# Substitutions in a minibinder against Replication factor A protein 3

The target was Replication factor A protein 3 from Pucciniomycotina.

Target sequence: MERPTPRVNSARLQDHIGKTVRLIGKVISLEGESALLETSDSGQVTVKLSRTSNFADVYVEVIGRVSEDLSITELASINMGDKIDMDLVEKTVELTHRHPDIFPSSE

Starting binder sequence: NYLSKEEKVEKIAKEEGFPENLKFLKRVFVEDQGFPSLSKAKKLLKILKKEGIKQVNALALFLLKKSKDKEIKKYVKKFLNQ

The predicted pose of the binder on its target:
């Protein structure tokens, strides 16, 4: 399957339990092996960090598996800079789910 | 008129943190999906405009500069003139 991993917000996490997703968030805190992110729909998501994690920017994209408690176990991450417009992110995420003919996804 | 439109778009993008936001849009619409076909580019730009995405003209300008498809370039020039 050559389709990309879907992007989600907080509201869509429960629909992807056990699946891999992408999520962009603002780093609120980093505590040991976890991070707390504010999402594009103003939720909060706990990320269980990998040992090679490198959250260096205010905004990050996490690729990871959604657990039943709606936390995300990090498989990879990408630093997104300090100036992401989260309203743009929210509109884009919802738009991709509304238009699967343009934005096919693996799951 | 149209020459100044590109400069206005770049100025607005710079003032609103546009480099990071354009990078995000390029990832979503080009890198993840591959460079769009004519049909997909038309649909994408129409949807983004309808949804009020203020970065739509900057993305259209990127497509105009990077596309190798003459029909995409023709469509995007028309889109930017609206």
């Amino acid at each position: 399957m050559e389709r990309p991993t879907p992007r989600v917000n907080s509201a869509r996490l429960q629909d992807h339990i056990g699946k891999t997703v992408r999520l962009i968030g603002k780093v609120i805190s980093l505590e040991g092996e976890s991070a707390l992110l504010e999402t594009s729909d103003s939720g909060q998501v706990t990320v269980k960090l990998s040992r090679t994690s490198n959250f260096a920017d205010v905004y990050v994209e996490v690729i990871g598996r959604v657990s039943e408690d709606l936390s995300i176990t990090e498989l990879a991450s990408i630093n997104m800079g300090d100036k992401i417009d989260m309203d743009l992110v929210e509109k884009t995420v919802e738009l991709t789910h509304r238009h699967p003919d343009i934005f096919p996804s693996s799951e | 008129n149209y020459l100044s439109k590109e400069e206005k778009v770049e100025k607005i993008a710079k003032e609103e943190g546009f480099p990071e936001n354009l990078k995000f849009l390029k990832r979503v619409f080009v890198e993840d999906q591959g460079f769009p076909s004519l049909s997909k580019a038309k649909k994408l730009l129409k949807i983004l405009k309808k949804e009020g995405i203020k970065q739509v003209n900057a993305l259209a300008l990127f497509l105009l500069k990077k596309s190798k498809d003459k029909e995409i370039k023709k469509y995007v020039k028309k889109f930017l003139n609206q």

All structures and outcomes here were computed, and none was measured.

Round 1. The binder with K to Q at position 66 was predicted to bind about as well as the starting design, which remained the baseline. This position lay in the binder's fourth helix, and neither side chain made steady contact with the target, so removing the charge probably mattered little.

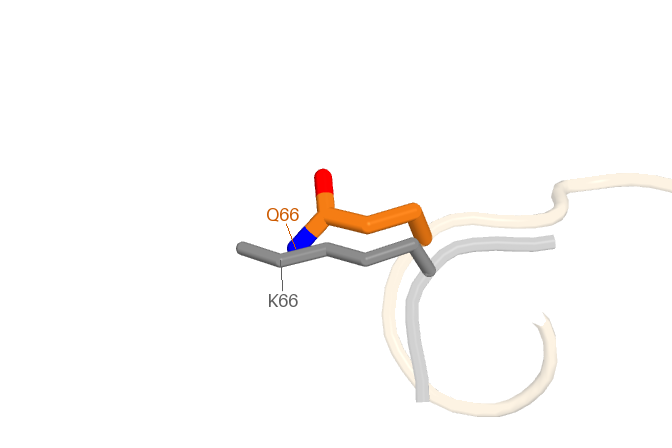
K to Q at position 66, with the old side chain in gray and the new in orange; target residues, blue in the close-ups, are too distant to appear. Only one of the repeated predictions is pictured each time, with dashes for its possible hydrogen bonds; the description keeps to bonds found in a majority of the models.

Round 2. As a result of V to I at position 28, predicted affinity fell. Both side chains, in the binder's second helix, rested against target R7 and T92, and binder R27 gained a contact with target I78. The contacts did not explain the decline, although the extra carbon may have fitted poorly in a space suited to valine.

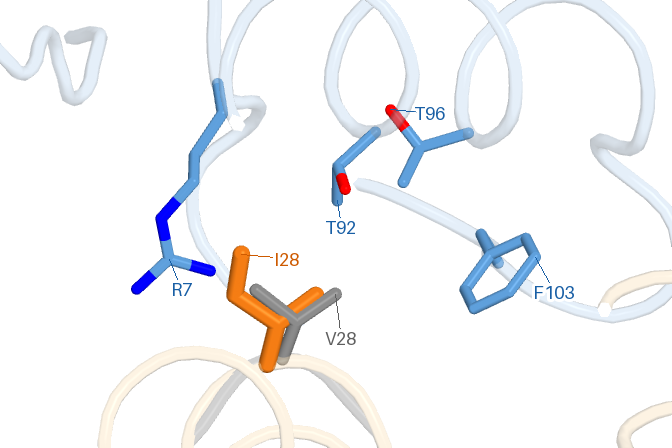
V to I at position 28, with target R7, T92, T96 and F103.

Round 3. With E to P at position 20, the modelled hold on the target was looser than the baseline's. The glutamate, in the second helix, had lain against target I84, whereas proline met K83. Binder F24 also lost target M80, and binder D32 lost its salt bridge to target R22. Proline restricts the backbone and lacks an amide hydrogen, so it may have shifted how this helix sat.

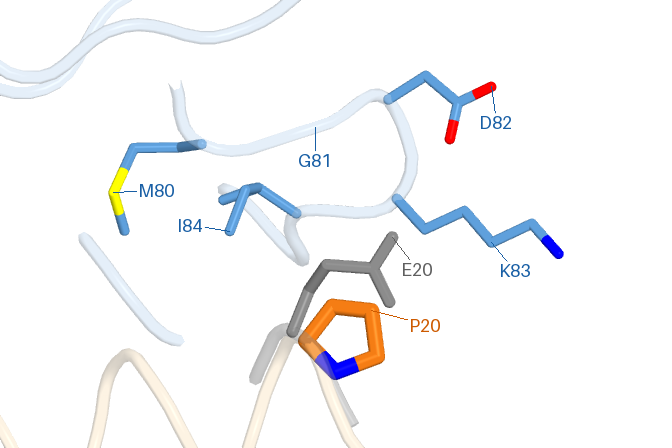
E to P at position 20, with target residues M80 through I84.

Round 4. Substituting N to Q at position 21 moved predicted binding neither up nor down, and the baseline stayed. The asparagine, also in the second helix, had touched target I84, D85 and L88 and hydrogen-bonded to the D85 backbone. The longer glutamine kept contact with D85 and L88 but gave up I84 and the hydrogen bond. That bond was apparently dispensable, or was offset by gains such as binder F29 reaching target L95.

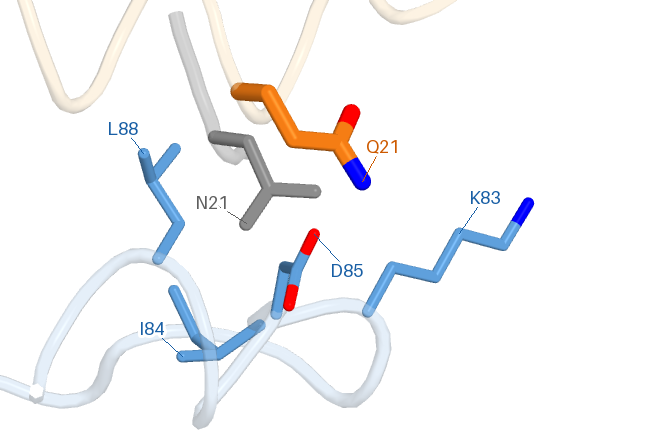
N to Q at position 21, with target K83, I84, D85 and L88.

Round 5. According to the model, F to Y at position 24 likely had no effect on binding, and it was not kept. From the second helix, either ring nestled among target I24, M80, L88, V89 and T92. This largely hydrophobic patch seemed to accommodate the added hydroxyl without rewarding it.

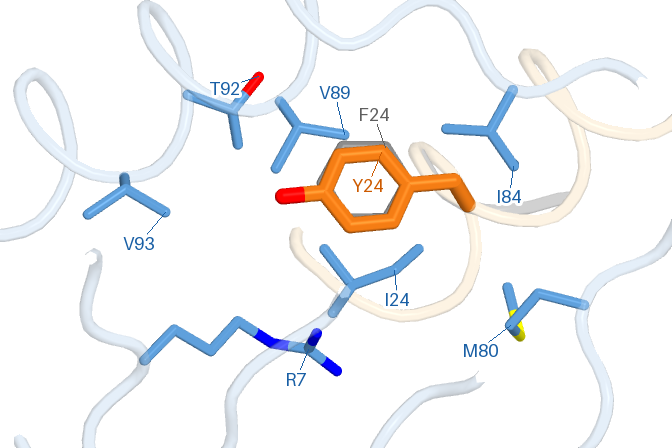
F to Y at position 24, with target residues including I24, M80, V89 and T92.

Round 6. The substitution S to K at position 39 was probably neutral in the prediction, leaving the baseline unchanged. Neither residue, in the binder's third helix, steadily touched the target, so the new positive charge had no evident partner there.

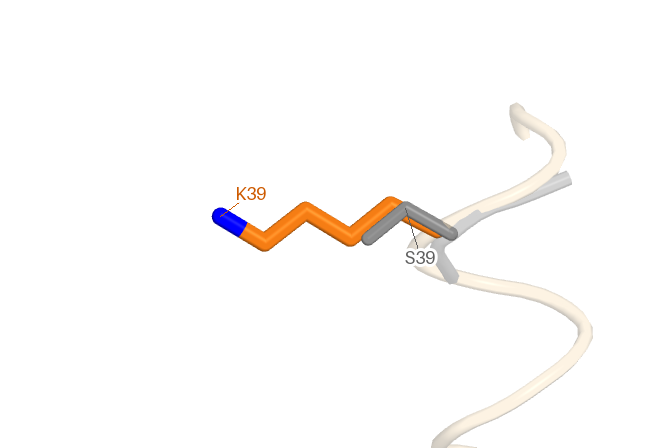
S to K at position 39, with no target residue near enough to draw.

Round 7. The binder with D to P at position 32 was a weaker predicted hit than the baseline. The aspartate sat in the loop after the second helix, touching target P4 and forming salt bridges with target R7 and R22. Proline kept only P4. Binder K23 and R27 picked up contacts with target M80, but these and the other shifts apparently could not make up for leaving the arginines without their acidic partner.

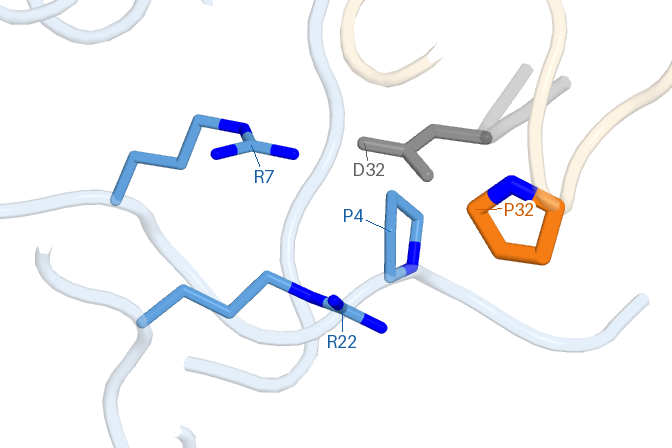
D to P at position 32, with target P4, R7 and R22.

Round 8. With F to G at position 24, affinity was predicted to drop. Glycine only grazed the hydrophobic patch that the ring had filled, and contacts around binder N21 rearranged. Since tyrosine had been tolerated, the likely requirement was a large ring to cover this surface. Glycine may also have destabilized the helix.

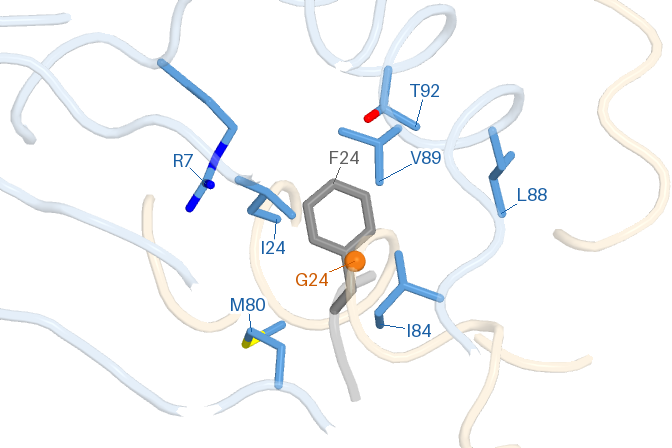
F to G at position 24, with target residues including I24, M80, L88, V89 and T92.

Round 9. Judged against the baseline, E to Y at position 16 left the computed hold neither firmer nor looser, and it was set aside. This first-helix position had no lasting target contact before or after. An aromatic ring presumably offered little without a surface to lie against.

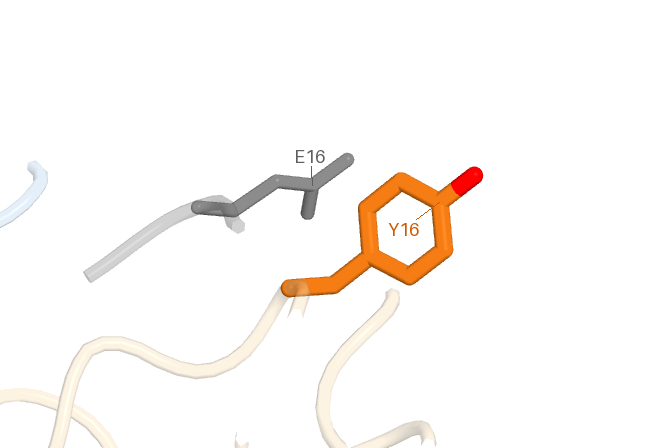
E to Y at position 16, with no target residue within drawing distance.

Round 10. For E to R at position 51, the direction of predicted binding was downward. The glutamate, in the third helix, had leaned on target L95 and formed a salt bridge with target R98. Arginine touched target K91 instead and brought its positive charge close to R98, probably replacing an attraction with a repulsion.

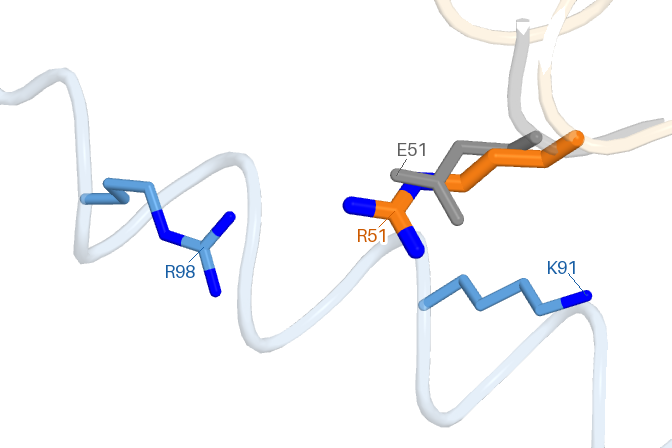
E to R at position 51, with target K91 and R98 and the old binder laid onto the new pose.

Round 11. The model indicated that N to Y at position 21 likely diminished binding greatly. Tyrosine still touched target I84 and D85 but lost L88 and the backbone hydrogen bond. Binder E20, L25 and I53 also lost their respective contacts with target I84, L88 and K91. Glutamine had forfeited the same hydrogen bond without a penalty, so the bulky ring was the more plausible cause.

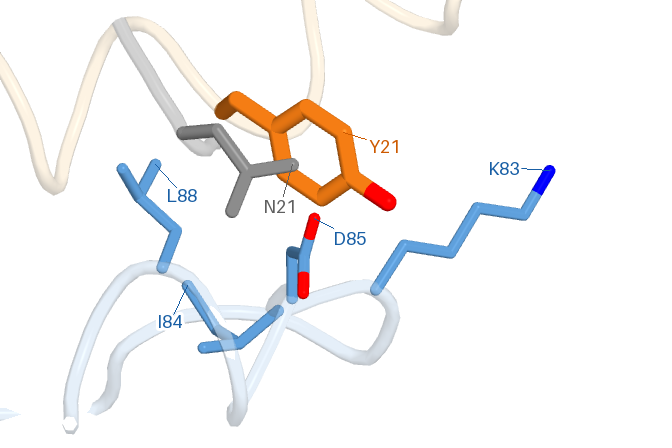
N to Y at position 21, with target K83, I84, D85 and L88.

Round 12. The substitution L to M at position 25 gave a probably better binder in the prediction, and it became the new baseline. Methionine, in the second helix, lay against target L88 as leucine had. Elsewhere, binder Q55 gained a hydrogen bond to target D85, while binder I47 lost target L95. The flexible, unbranched side chain may have let its neighbors settle better around L88, though its own contacts did not show why.

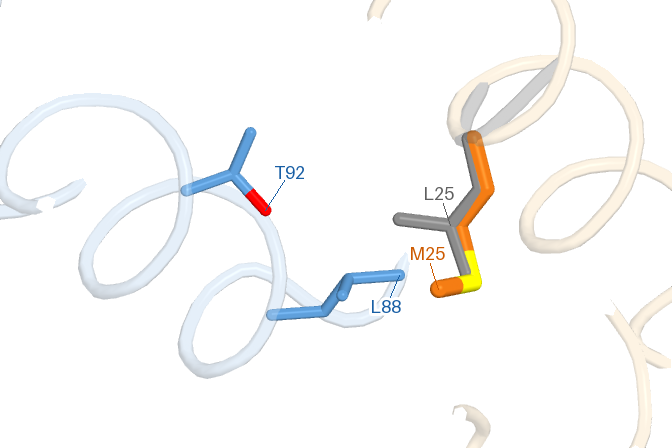
L to M at position 25, with target L88 and T92.

Round 13. The binder with N to F at position 21 was predicted to be far weaker than the new baseline. Of the asparagine's partners, phenylalanine kept only target L88. Binder M25 lost L88, and the hydrogen bond between binder Q55 and target D85 disappeared. Together with the tyrosine result, this suggested that a rigid ring here crowded the neighboring contacts, with or without a hydroxyl.

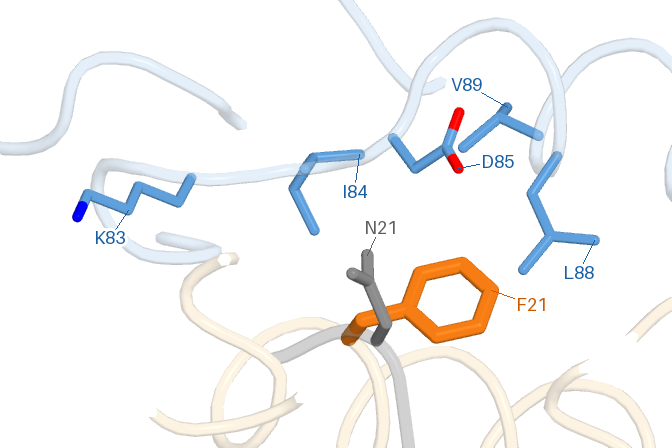
N to F at position 21, with target K83, I84, D85, L88 and V89.

Round 14. As a result of E to D at position 20, predicted affinity rose, and this design, still carrying M25, became the baseline. The glutamate had touched target K83 and I84. Aspartate kept both, added G81 and hydrogen-bonded to the backbone of D82 and K83. Binder K23 and G52 gained hydrogen bonds to target N79 and K91, respectively, although binder K40 lost target I102. The shorter side chain seemed to place its carboxylate well against the target loop, an interaction that proline could not have offered.

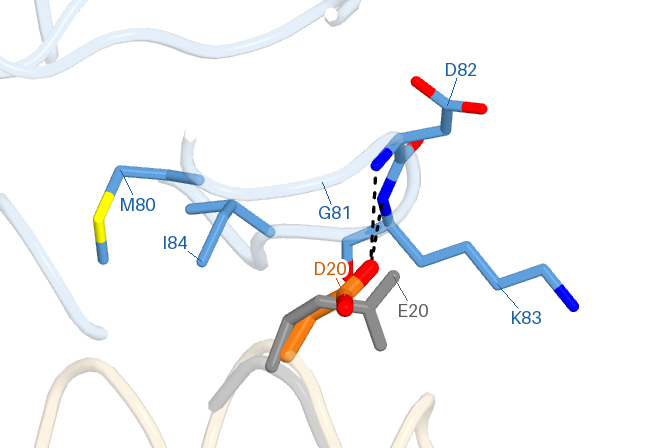
E to D at position 20, with target residues M80 through I84.

Round 15. With D to P at position 32, now on the updated baseline, the modelled hold was much looser. Proline again retained target P4 and gave up the salt bridges to R7 and R22, and binder Q33 again lost target F103. A penalty on both backgrounds supported a role for the negative charge, although proline's stiffening of the loop could also have contributed.

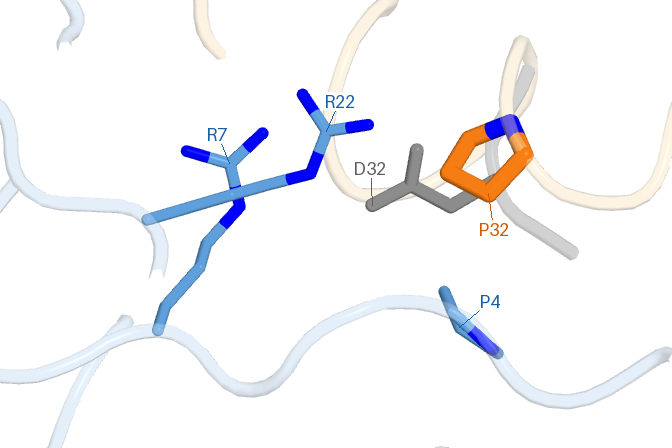
D to P at position 32 on the updated baseline, with target P4, R7 and R22.

Round 16. Substituting E to Q at position 51 sent predicted binding downward. Glutamine was similar in size but uncharged, so it lost the salt bridge to target R98 and merely brushed K91, L95 and R98. Since both neutral and positive replacements had fared worse, the acidic group itself appeared to matter.

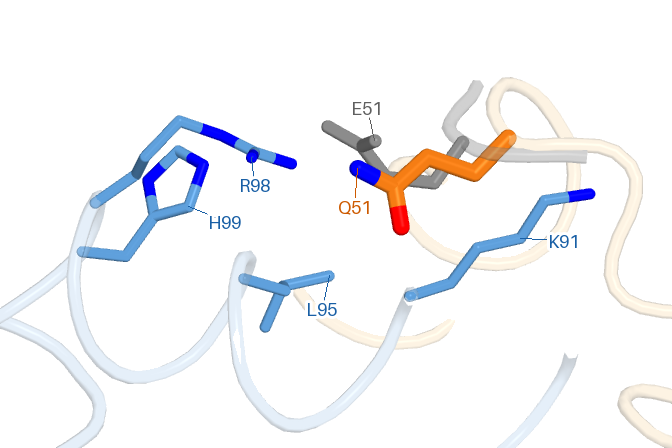
E to Q at position 51, with target K91, L95, R98 and H99.

Round 17. From what the model showed, Q to K at position 33 likely weakened binding by a wide margin. The glutamine, in the loop after the second helix, had rested against target F103. Lysine instead touched target P4 and P104 and hydrogen-bonded to the P104 backbone, while binder D32 lost P4. The new hydrogen bond thus brought no net benefit, perhaps because the loop had been drawn out of a better arrangement.

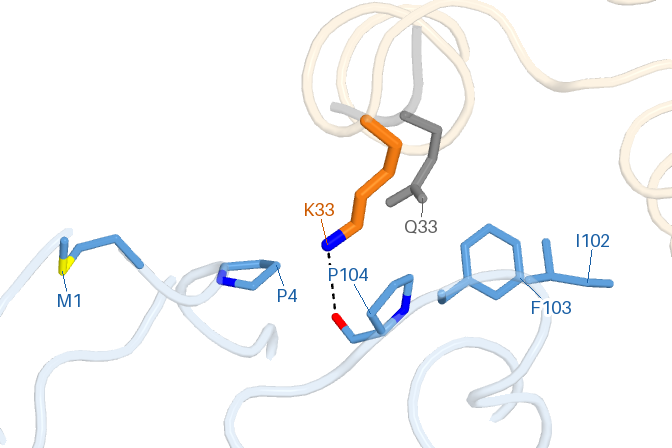
Q to K at position 33, with target M1, P4, I102, F103 and P104.

Round 18. The substitution Q to E at position 55 produced what was probably a much worse binder in the model. The glutamine, in the loop after the third helix, had hydrogen-bonded to target D85 and lain against L88. Glutamate lost that bond and scarcely reached L88. Replacing an amide donor with a carboxylate likely introduced repulsion from the acidic D85.

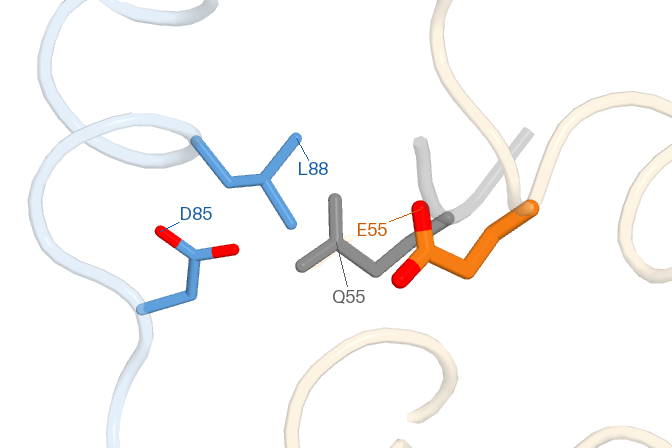
Q to E at position 55, with target D85 and L88.

The best design was the one from round 14, combining L to M at position 25 with E to D at position 20. It was predicted to bind far better than the starting design, and its interface was modelled with confidence.

Final binder sequence: NYLSKEEKVEKIAKEEGFPDNLKFMKRVFVEDQGFPSLSKAKKLLKILKKEGIKQVNALALFLLKKSKDKEIKKYVKKFLNQ

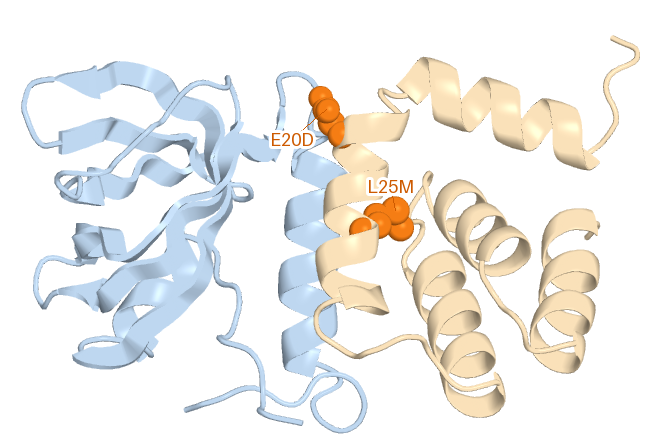
The whole final complex, with the target in pale blue, the binder in pale orange and the side chains that differ from the start as orange spheres.

The predictions favored an interface centered on the binder's second helix. Position 24 needed an aromatic ring, F or Y, against target I24, M80, L88, V89 and T92. Beside it, methionine was preferred to leucine at position 25, and valine to isoleucine at position 28. Aspartate at position 20 suited the backbone of the target loop at D82 and K83, and position 21 accepted an amide, N or Q.

Around this core, the predictions favored matched charges: binder D32 facing target R7 and R22, and binder E51 facing target R98. Glutamine was preferred at binder position 33, against target F103, and at position 55, bonding to target D85. They disfavored rings at binder position 21, glycine at 24, proline at 20 or 32, lysine at 33, loss of the acid at 51 and an acid at 55. The substitutions tried away from the interface, at binder positions 16, 39 and 66, made little predicted difference.